The target is a DUF4286 domain-containing protein from Bacteroidota.

Target sequence: MIIYNVTVKVESDIADEWVSWMKKEHMPDLMTTGLFTDSRLCRLLEQDELEGRTYVAQYFCNSIDDYNRYISDHAQGMRDKGFARFGNKFIAFRTIMEIE

Starting antibody Fv, with the heavy chain (HC) and light chain (LC) each numbered sequentially: VH: DVQLQESGPSLVKPSQTLSLTCSVTGDSIRISFWSWIRKFPGNRLEYMGYVLSRRVTYYNPSLKSRISITRDTSKNQYYLDLNSVTTEDTATYYCANDLLAYWGQGTLVTVSA VL: DIVLTQSPATLSVTPGNSVSLSCRASQSVLDELHWYQQKSHESPRLLIKFASTLESGIPSRFSGSGSGTDFTLSINSVETEDFGMYFCQQGFMLPFTFGGGTKLEIK

Predicted structure:
Amino acid sequence: MIIYNVTVKVESDIADEWVSWMKKEHMPDLMTTGLFTDSRLCRLLEQDELEGRTYVAQYFCNSIDDYNRYISDHAQGMRDKGFARFGNKFIAFRTIMEIE
Amino acid sequence: DVQLQESGPSLVKPSQTLSLTCSVTGDSIRISFWSWIRKFPGNRLEYMGYVLSRRVTYYNPSLKSRISITRDTSKNQYYLDLNSVTTEDTATYYCANDLLAYWGQGTLVTVSA
Amino acid sequence: DIVLTQSPATLSVTPGNSVSLSCRASQSVLDELHWYQQKSHESPRLLIKFASTLESGIPSRFSGSGSGTDFTLSINSVETEDFGMYFCQQGFMLPFTFGGGTKLEIK
Repeated sequence: MIIYNVTVKVESDIADEWVSWMKKEHMPDLMTTGLFTDSRLCRLLEQDELEGRTYVAQYFCNSIDDYNRYISDHAQGMRDKGFARFGNKFIAFRTIMEIE
Repeated sequence: DVQLQESGPSLVKPSQTLSLTCSVTGDSIRISFWSWIRKFPGNRLEYMGYVLSRRVTYYNPSLKSRISITRDTSKNQYYLDLNSVTTEDTATYYCANDLLAYWGQGTLVTVSA
Repeated sequence: DIVLTQSPATLSVTPGNSVSLSCRASQSVLDELHWYQQKSHESPRLLIKFASTLESGIPSRFSGSGSGTDFTLSINSVETEDFGMYFCQQGFMLPFTFGGGTKLEIK
């Protein structure tokens, strides 16, 4: 089991709208690709949030091949949608993890 | 404008811990991710990791058993500790912000017996 | 880790001529590819972010292009202050990685 893990810092003035967009539109769009079996969105606790909030979006894949296909076929389009909506008001850090 | 400045020893003996400080002015370190990068002889750059909070860090897997990045928000400083150094850890060490747009001046650390 | 391969390793140019530097990624990094200049005894200086966006304060003779795996930094009419090292860096996947650099030197 592979986790595509995305840590996102979101500026305060768009954070509520960004969470709503993630839950209603963006995360469902990723799930619709058929390459992920589950997803979740978490807010990091115990953070200083004066200039923004930190979230973690996790997408679960059956294999590294499914993840690689997502990157190859879909990832640019998905990033373009986020950029078109929010511009540079969020920043994402990506890691790929394997469940032991 | 954000400014970063590295400080610490320029010479460390093998098997010891390399400890560096980054002093940040013009921004608060509690707001963002703060990074360490090193440049080896021969111009190879390696991203070492970041600190977001006292419990939220990232470490390059190549270093994760030896590296610790911590911060002190009251001093607006963050720190690199690299344990059990060898001569292969000789490099110029840089601190940088989360977008790697602002870098410190760099500090050369030589590991030699 | 995502490997970034820069070419050429060294580029000799007469001031006034134009040059292009290549960076290839081992897998797609979307547009999250950034370019830095580093002169002797200085820290890296961000030139281009997100493949093609010029950083504030950087001369317009610098430009970037590409996406996915193939990226180019272009310098139109090289000036004497442009000589030094140039690095690409991907910000898509941790750990962030850097190319091996291209040395731009006077011919």

All structures and effects on binding described here are computed predictions, not laboratory measurements.

## Round 1

With HC Ile31His + LC Phe50Arg, predicted affinity is higher than at the start, and this becomes the baseline. HC His31 keeps the isoleucine's contact with target Glu51, adding packing against target Leu50 and a backbone hydrogen bond to target Lys9. LC Phe50 only grazes target Arg79, whereas the arginine hydrogen-bonds to target Asn88, at the price of a positive charge near that same Arg79.

Elsewhere, HC Phe33 gains contact with target Lys9, LC Asp31 approaches the like-charged target Asp80, and LC Glu32 loses its salt bridge to target Arg94. The new contacts seem to outweigh these costs, though neither mutation can be credited alone.

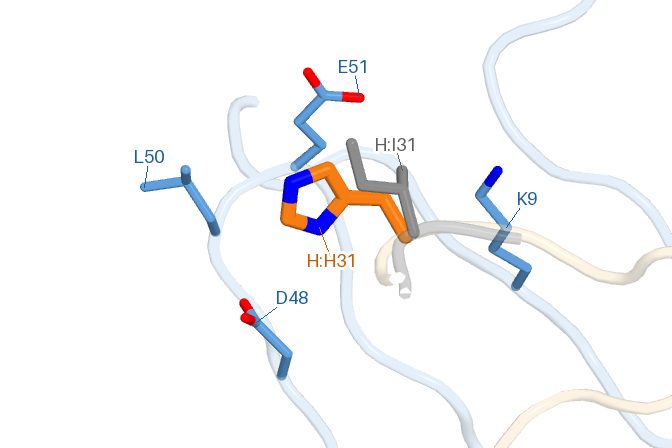
HC Ile31His, old side chain in gray and new in orange, with target Lys9, Asp48, Leu50 and Glu51 in blue. Only one of the repeated predictions is pictured each time, with dashes for its possible hydrogen bonds; the text counts only contacts that most of the models share.

## Round 2

LC Phe92Asp ranks far lower than the baseline and is dropped. The phenylalanine, in CDR-L3, rests against target Ile71 and Arg94. With aspartate, no reliable binding arrangement emerges. A nearby arginine might seem to invite an acid, but a short, charged side chain is costly to strip of water, and here it probably cannot repay the lost packing.

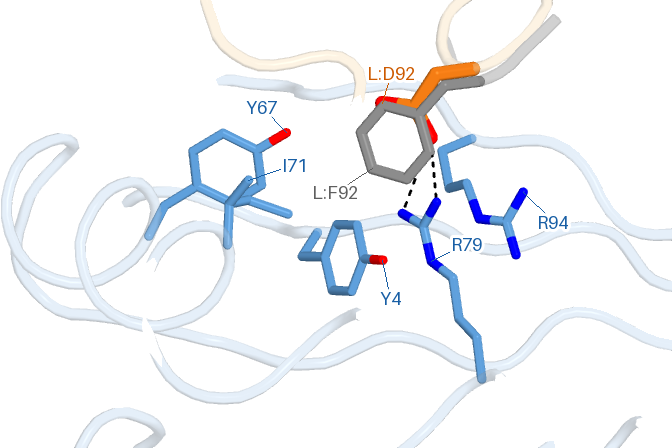
LC Phe92Asp near target Ile71, Arg79 and Arg94.

## Round 3

LC Arg50Trp + LC Phe92Glu gives much lower predicted affinity, so the baseline stands. The pair removes both the arginine that bonds to target Asn88 and the ring that covers target Ile71 and Arg94. The resulting complex is too uncertain to read contacts from. The acid is a suspect after round 2, but the bulky tryptophan may also contribute.

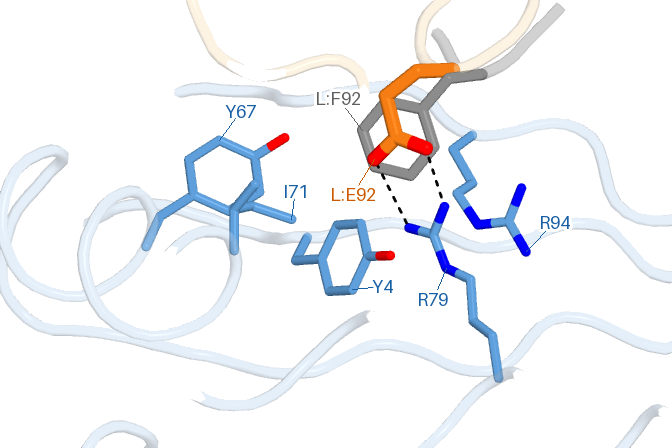
LC Phe92Glu among target Tyr4, Tyr67, Ile71, Arg79 and Arg94.

## Round 4

LC Asp31Arg + LC Phe92Asn also ranks far lower and is discarded. In the baseline, LC Asp31 of CDR-L1 makes a salt bridge to target Arg79 and a backbone hydrogen bond to target Gln76. Reversing its charge could ease repulsion from target Asp80, but would set arginine against arginine. With no dependable placement of the antibody, that effect cannot be separated from losing the LC Phe92 ring.

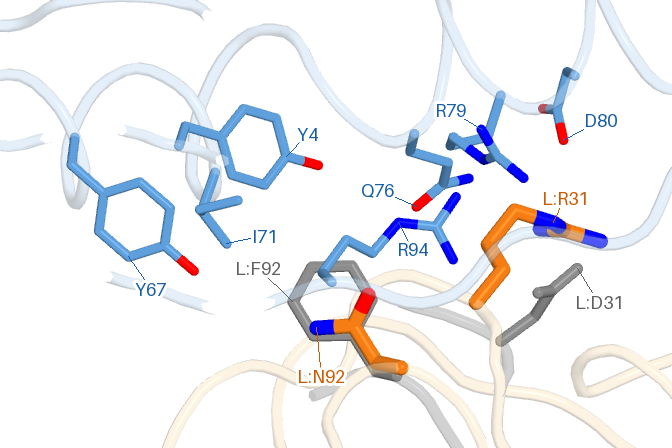
LC Asp31Arg + LC Phe92Asn with target Ile71, Gln76, Arg79, Asp80 and Arg94.

## Round 5

For HC Tyr58Phe + LC Phe92Met, predicted affinity is lower, and neither is kept. HC Phe58 settles against target Thr95, which the tyrosine hardly reaches. LC Met92 retains contact with target Arg94 but not Ile71. Its neighbor LC Met93 trades target Ile96 for Tyr67, and HC Phe33 leaves target Lys9. On balance, the lost packing appears to matter more than the gains.

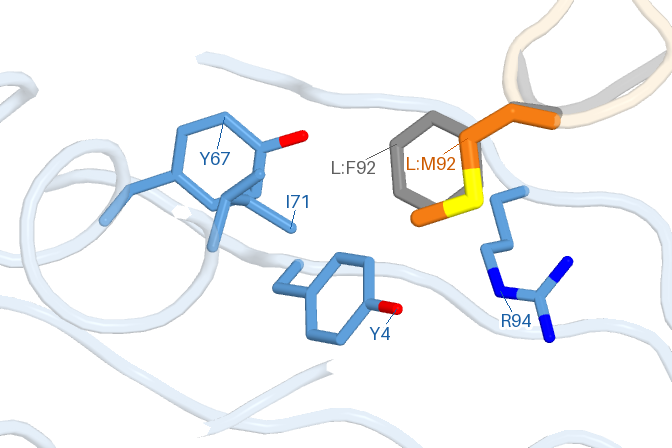
LC Phe92Met beside target Tyr4, Tyr67, Ile71 and Arg94.

## Round 6

LC Asp31Lys + LC Phe92Leu ranks much lower, leaving the baseline unchanged. No trustworthy complex is predicted. As in round 4, a positive charge replaces the partner of target Arg79, a plausible penalty. Leucine stays hydrophobic, but may not match the ring's fit against target Ile71 and Arg94.

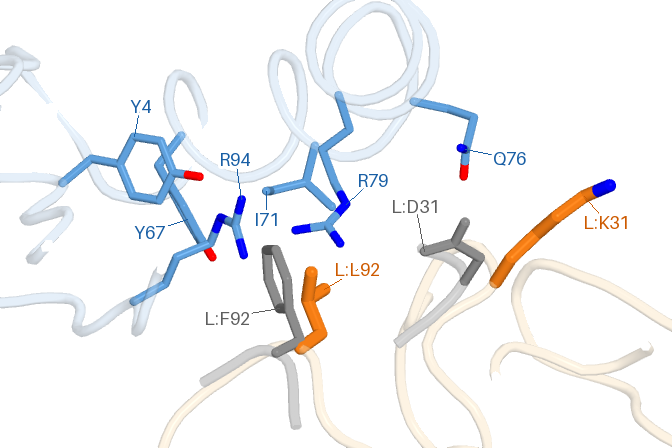
LC Asp31Lys + LC Phe92Leu with target Ile71, Gln76, Arg79 and Arg94.

## Round 7

LC Ser28Val + LC Phe92Gly has far lower predicted affinity and is set aside. LC Ser28 only brushes target Ile71, while glycine removes the entire side chain that meets target Ile71 and Arg94 and may loosen CDR-L3. That makes glycine the likelier cause, although the modelled complex is too doubtful to confirm it.

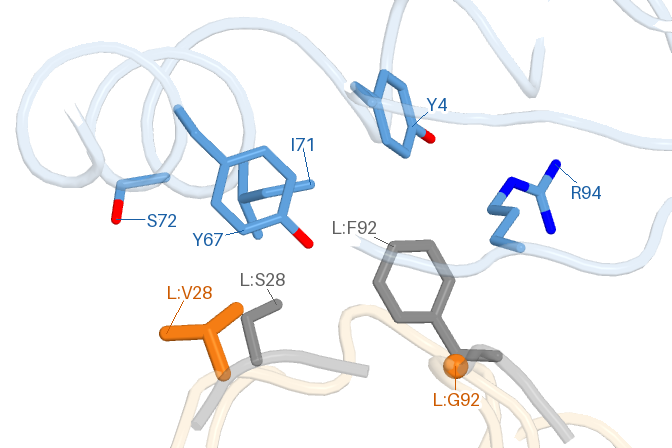
LC Ser28Val + LC Phe92Gly near target Ile71, Ser72 and Arg94.

## Round 8

HC Tyr58Asp on its own ranks lower and is not carried forward. Both residues at this CDR-H2 position make only marginal contact with target Thr95, so the local contacts do not explain the drop. HC Phe33 again loses target Lys9, as in round 5, hinting that the tyrosine supports the interface indirectly.

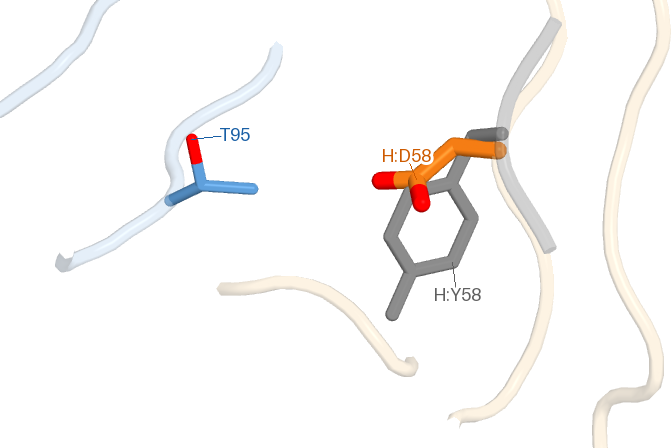
HC Tyr58Asp next to target Thr95.

## Round 9

HC Leu99Arg brings higher predicted affinity and joins the baseline. The leucine in CDR-H3 lies against target Ile91. Arginine preserves that contact and adds a hydrogen bond to the backbone of target Asn88. Its aliphatic stem can stand in for leucine while its tip donates to a carbonyl, which likely explains the gain.

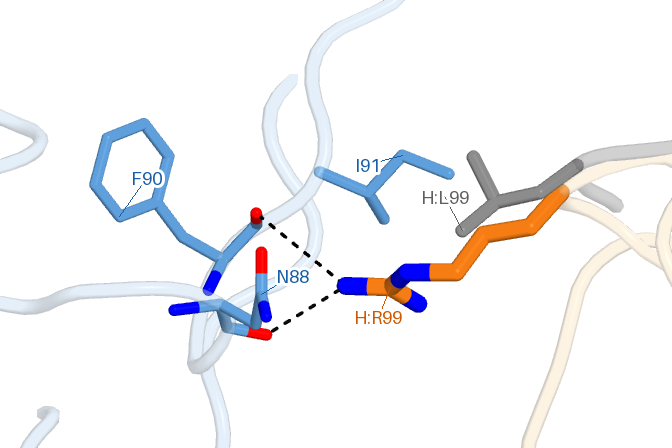
HC Leu99Arg with target Asn88, Phe90 and Ile91.

## Round 10

HC Val56Phe + LC Phe92Gln ranks higher, making it the new baseline. In CDR-H2, valine contacts target Leu44, and the larger phenylalanine extends to target Thr7 as well. LC Gln92 gives up packing on target Ile71 and Arg94 for a hydrogen bond to target Arg79.

The surroundings adjust too. LC Asp31 and LC Glu32 lose their salt bridges to target Arg79, but LC Arg50 no longer sits close to that charge. LC Leu30 reaches target Ile71, and LC Asp31 gains packing and a hydrogen bond with target Gln76. So the ring at LC 92 is replaceable here, though glutamine could be either helpful or merely tolerated alongside HC Phe56.

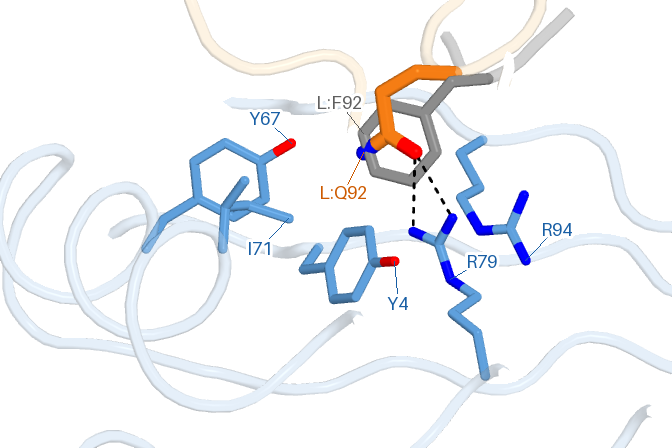
LC Phe92Gln near target Ile71, Arg79 and Arg94.

## Round 11

After HC Phe56Leu + LC Arg50Leu, predicted affinity is far lower, and the baseline holds. HC Leu56 still meets target Leu44 but falls short of Thr7. LC Arg50 by now lies against target Phe83, whereas leucine there finds no consistent partner. HC His31 also loses a hydrogen bond to target Asp48, although HC Phe33 picks up target Ile91. Both mutated positions may need more reach than leucine offers.

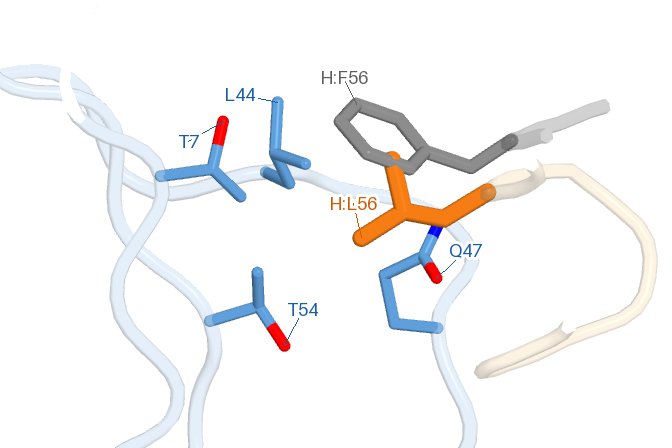
HC Phe56Leu among target Thr7, Leu44, Gln47 and Thr54.

## Round 12

LC Asp31Glu + LC Arg50His ranks far lower and is rejected. The baseline aspartate packs against and hydrogen-bonds to target Gln76, and the arginine contacts target Phe83. The variant yields no convincing complex. Glutamate keeps the charge but may be too long beside target Gln76 and Asp80, or histidine may be too short for Phe83.

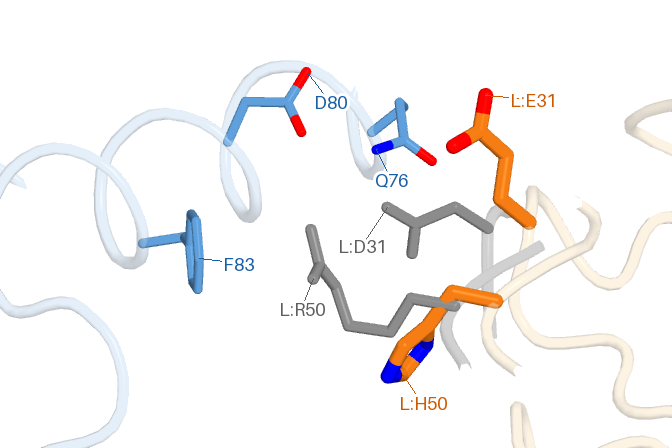
LC Asp31Glu + LC Arg50His with target Gln76, Asp80 and Phe83.

## Round 13

With HC Tyr50Trp + HC Arg99Gln, predicted affinity is lower, so both are dropped. Tryptophan meets target Phe93, as tyrosine does. The clearer change is at HC 99, where arginine now hydrogen-bonds to the backbone of target Asn88 and Phe90 while resting on Ile91. Glutamine loses those bonds and most of that packing, which probably accounts for the decline.

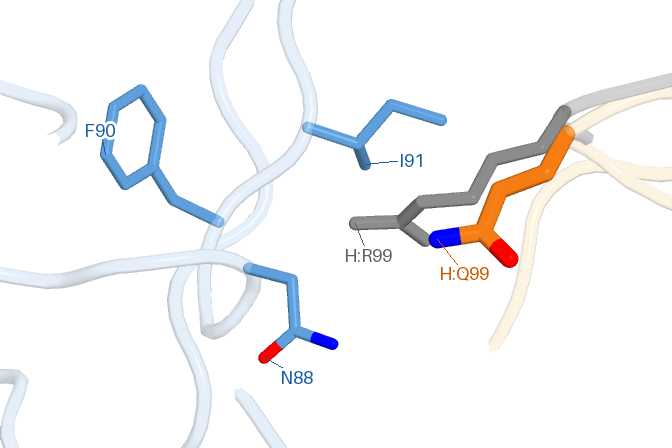
HC Arg99Gln beside target Asn88, Phe90 and Ile91.

## Round 14

HC Tyr50Phe + LC Gln92Tyr ranks much lower and is not kept. HC Phe50 maintains contact with target Phe93. LC Tyr92 exchanges the hydrogen bond to target Arg79 for one to Tyr4, and leans on target Arg94. HC Phe33, Arg55 and Phe56 all gain packing, yet HC His31 loses its hold on target Asp48 and Leu50. The contacts do not readily explain so large a drop.

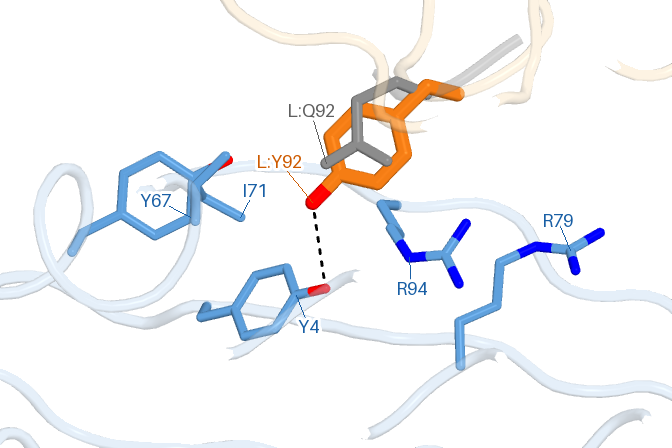
LC Gln92Tyr with target Tyr4, Arg79 and Arg94.

## Round 15

HC His31Ile + LC Gln92Asp leaves predicted affinity far lower, and the baseline stays. Restoring isoleucine preserves the contacts with target Lys9 and Glu51, but forfeits the hydrogen bond to target Asp48 and the packing on Leu50. LC Asp92 does form a salt bridge with target Arg79. Taken with round 2, this suggests an acid suits the position poorly even when paired, though the histidine's loss may share the blame.

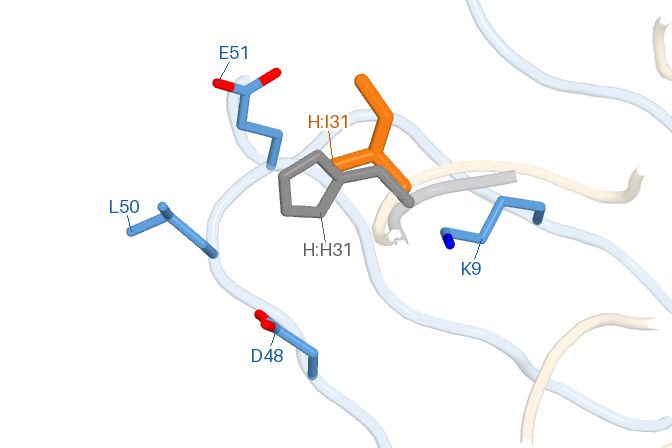
HC His31Ile near target Lys9, Asp48, Leu50 and Glu51.

## Round 16

HC Asp98Ile + LC Leu94Glu ranks far lower and is discarded. HC Asp98 contacts target Ile91. LC Leu94 sits against target Phe93 and Thr95, and its backbone hydrogen-bonds to that of target Arg94. The variant cannot be placed reliably. Burying a charge beside this backbone pairing is a plausible cause, but its effect is not isolated.

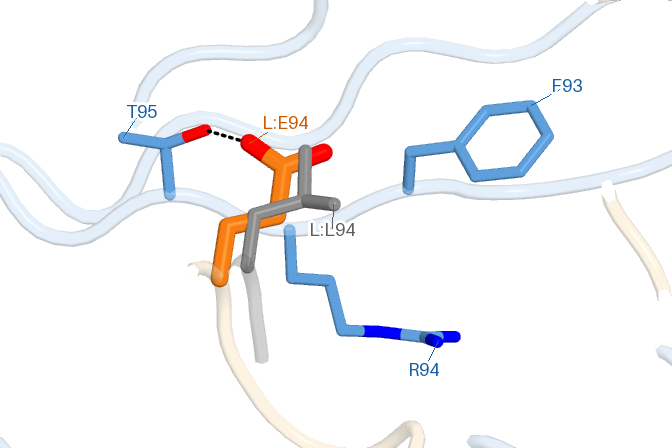
LC Leu94Glu alongside target Phe93, Arg94 and Thr95.

## Round 17

For HC Ser32His + HC Asp98Glu, predicted affinity is higher, and both enter the baseline. The two converge on target Lys9. In CDR-H1, histidine makes a hydrogen bond where serine scarcely makes contact. In CDR-H3, glutamate keeps the packing on target Ile91 and adds a salt bridge to the lysine, presumably thanks to its extra methylene. Either or both could supply the gain.

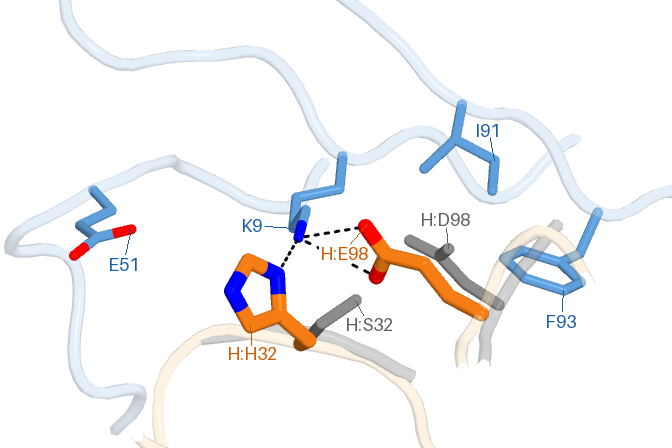
HC Ser32His + HC Asp98Glu with target Lys9, Glu51, Ile91 and Phe93.

## Round 18

HC Ile29Val + LC Phe96Leu ranks about level with the baseline, which is retained. Neither residue at HC 29 contacts the target consistently. LC Leu96 largely loses the ring's contact with target Phe93, while HC Phe33 gains packing on target Ile91, possibly compensating.

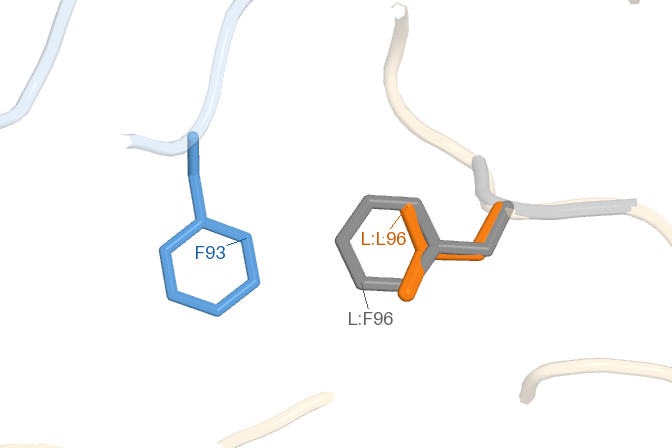
LC Phe96Leu next to target Phe93.

## The resulting design

The best design is the baseline from round 17, with far higher predicted affinity than the start. It carries HC Ile31His + Ser32His + Val56Phe + Asp98Glu + Leu99Arg and LC Phe50Arg + Phe92Gln.

Final sequence: VH: DVQLQESGPSLVKPSQTLSLTCSVTGDSIRHHFWSWIRKFPGNRLEYMGYVLSRRFTYYNPSLKSRISITRDTSKNQYYLDLNSVTTEDTATYYCANERLAYWGQGTLVTVSA VL: DIVLTQSPATLSVTPGNSVSLSCRASQSVLDELHWYQQKSHESPRLLIKRASTLESGIPSRFSGSGSGTDFTLSINSVETEDFGMYFCQQGQMLPFTFGGGTKLEIK

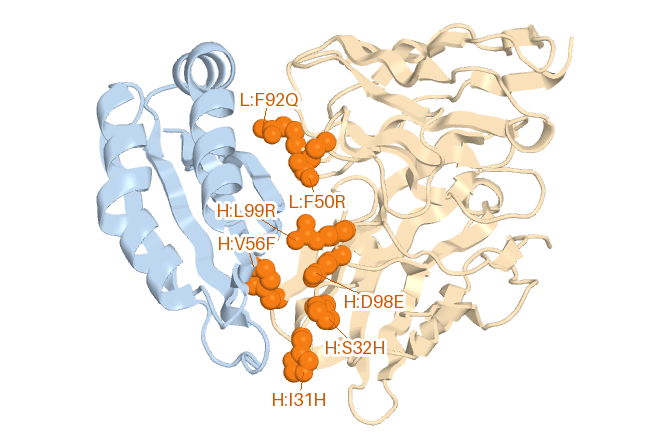
The final complex, with the target in pale blue, the binder in pale orange and side chains that differ from the start as orange spheres.

## What this target wants

The predictions favor a hydrophobic core around target Phe93, supplied by HC Phe33, HC Tyr50, LC Leu94 and LC Phe96, with LC Leu94 also pairing with the target's backbone. Of these, LC 96 appears to tolerate leucine.

Around that core, they favor side chains long enough to reach specific partners. HC His32 and HC Glu98 engage target Lys9, HC Arg30 and HC His31 hold the loop around target Asp48, and HC Phe56 spans target Thr7 and Leu44. HC Arg99, the only gain traced to a single mutation, combines packing on target Ile91 with hydrogen bonding to the target's backbone. On the light chain, the preferred set is Asp31 at target Gln76, Arg50 at target Phe83, and a neutral Gln92 at target Arg79, this last seen only with HC Phe56.

The predictions argue against acids at LC 92 and HC 58. With less certainty, since these come in pairs, they also disfavor an acid at LC 94, a positive charge at LC 31, and shorter side chains at HC 56, HC 99 and LC 50.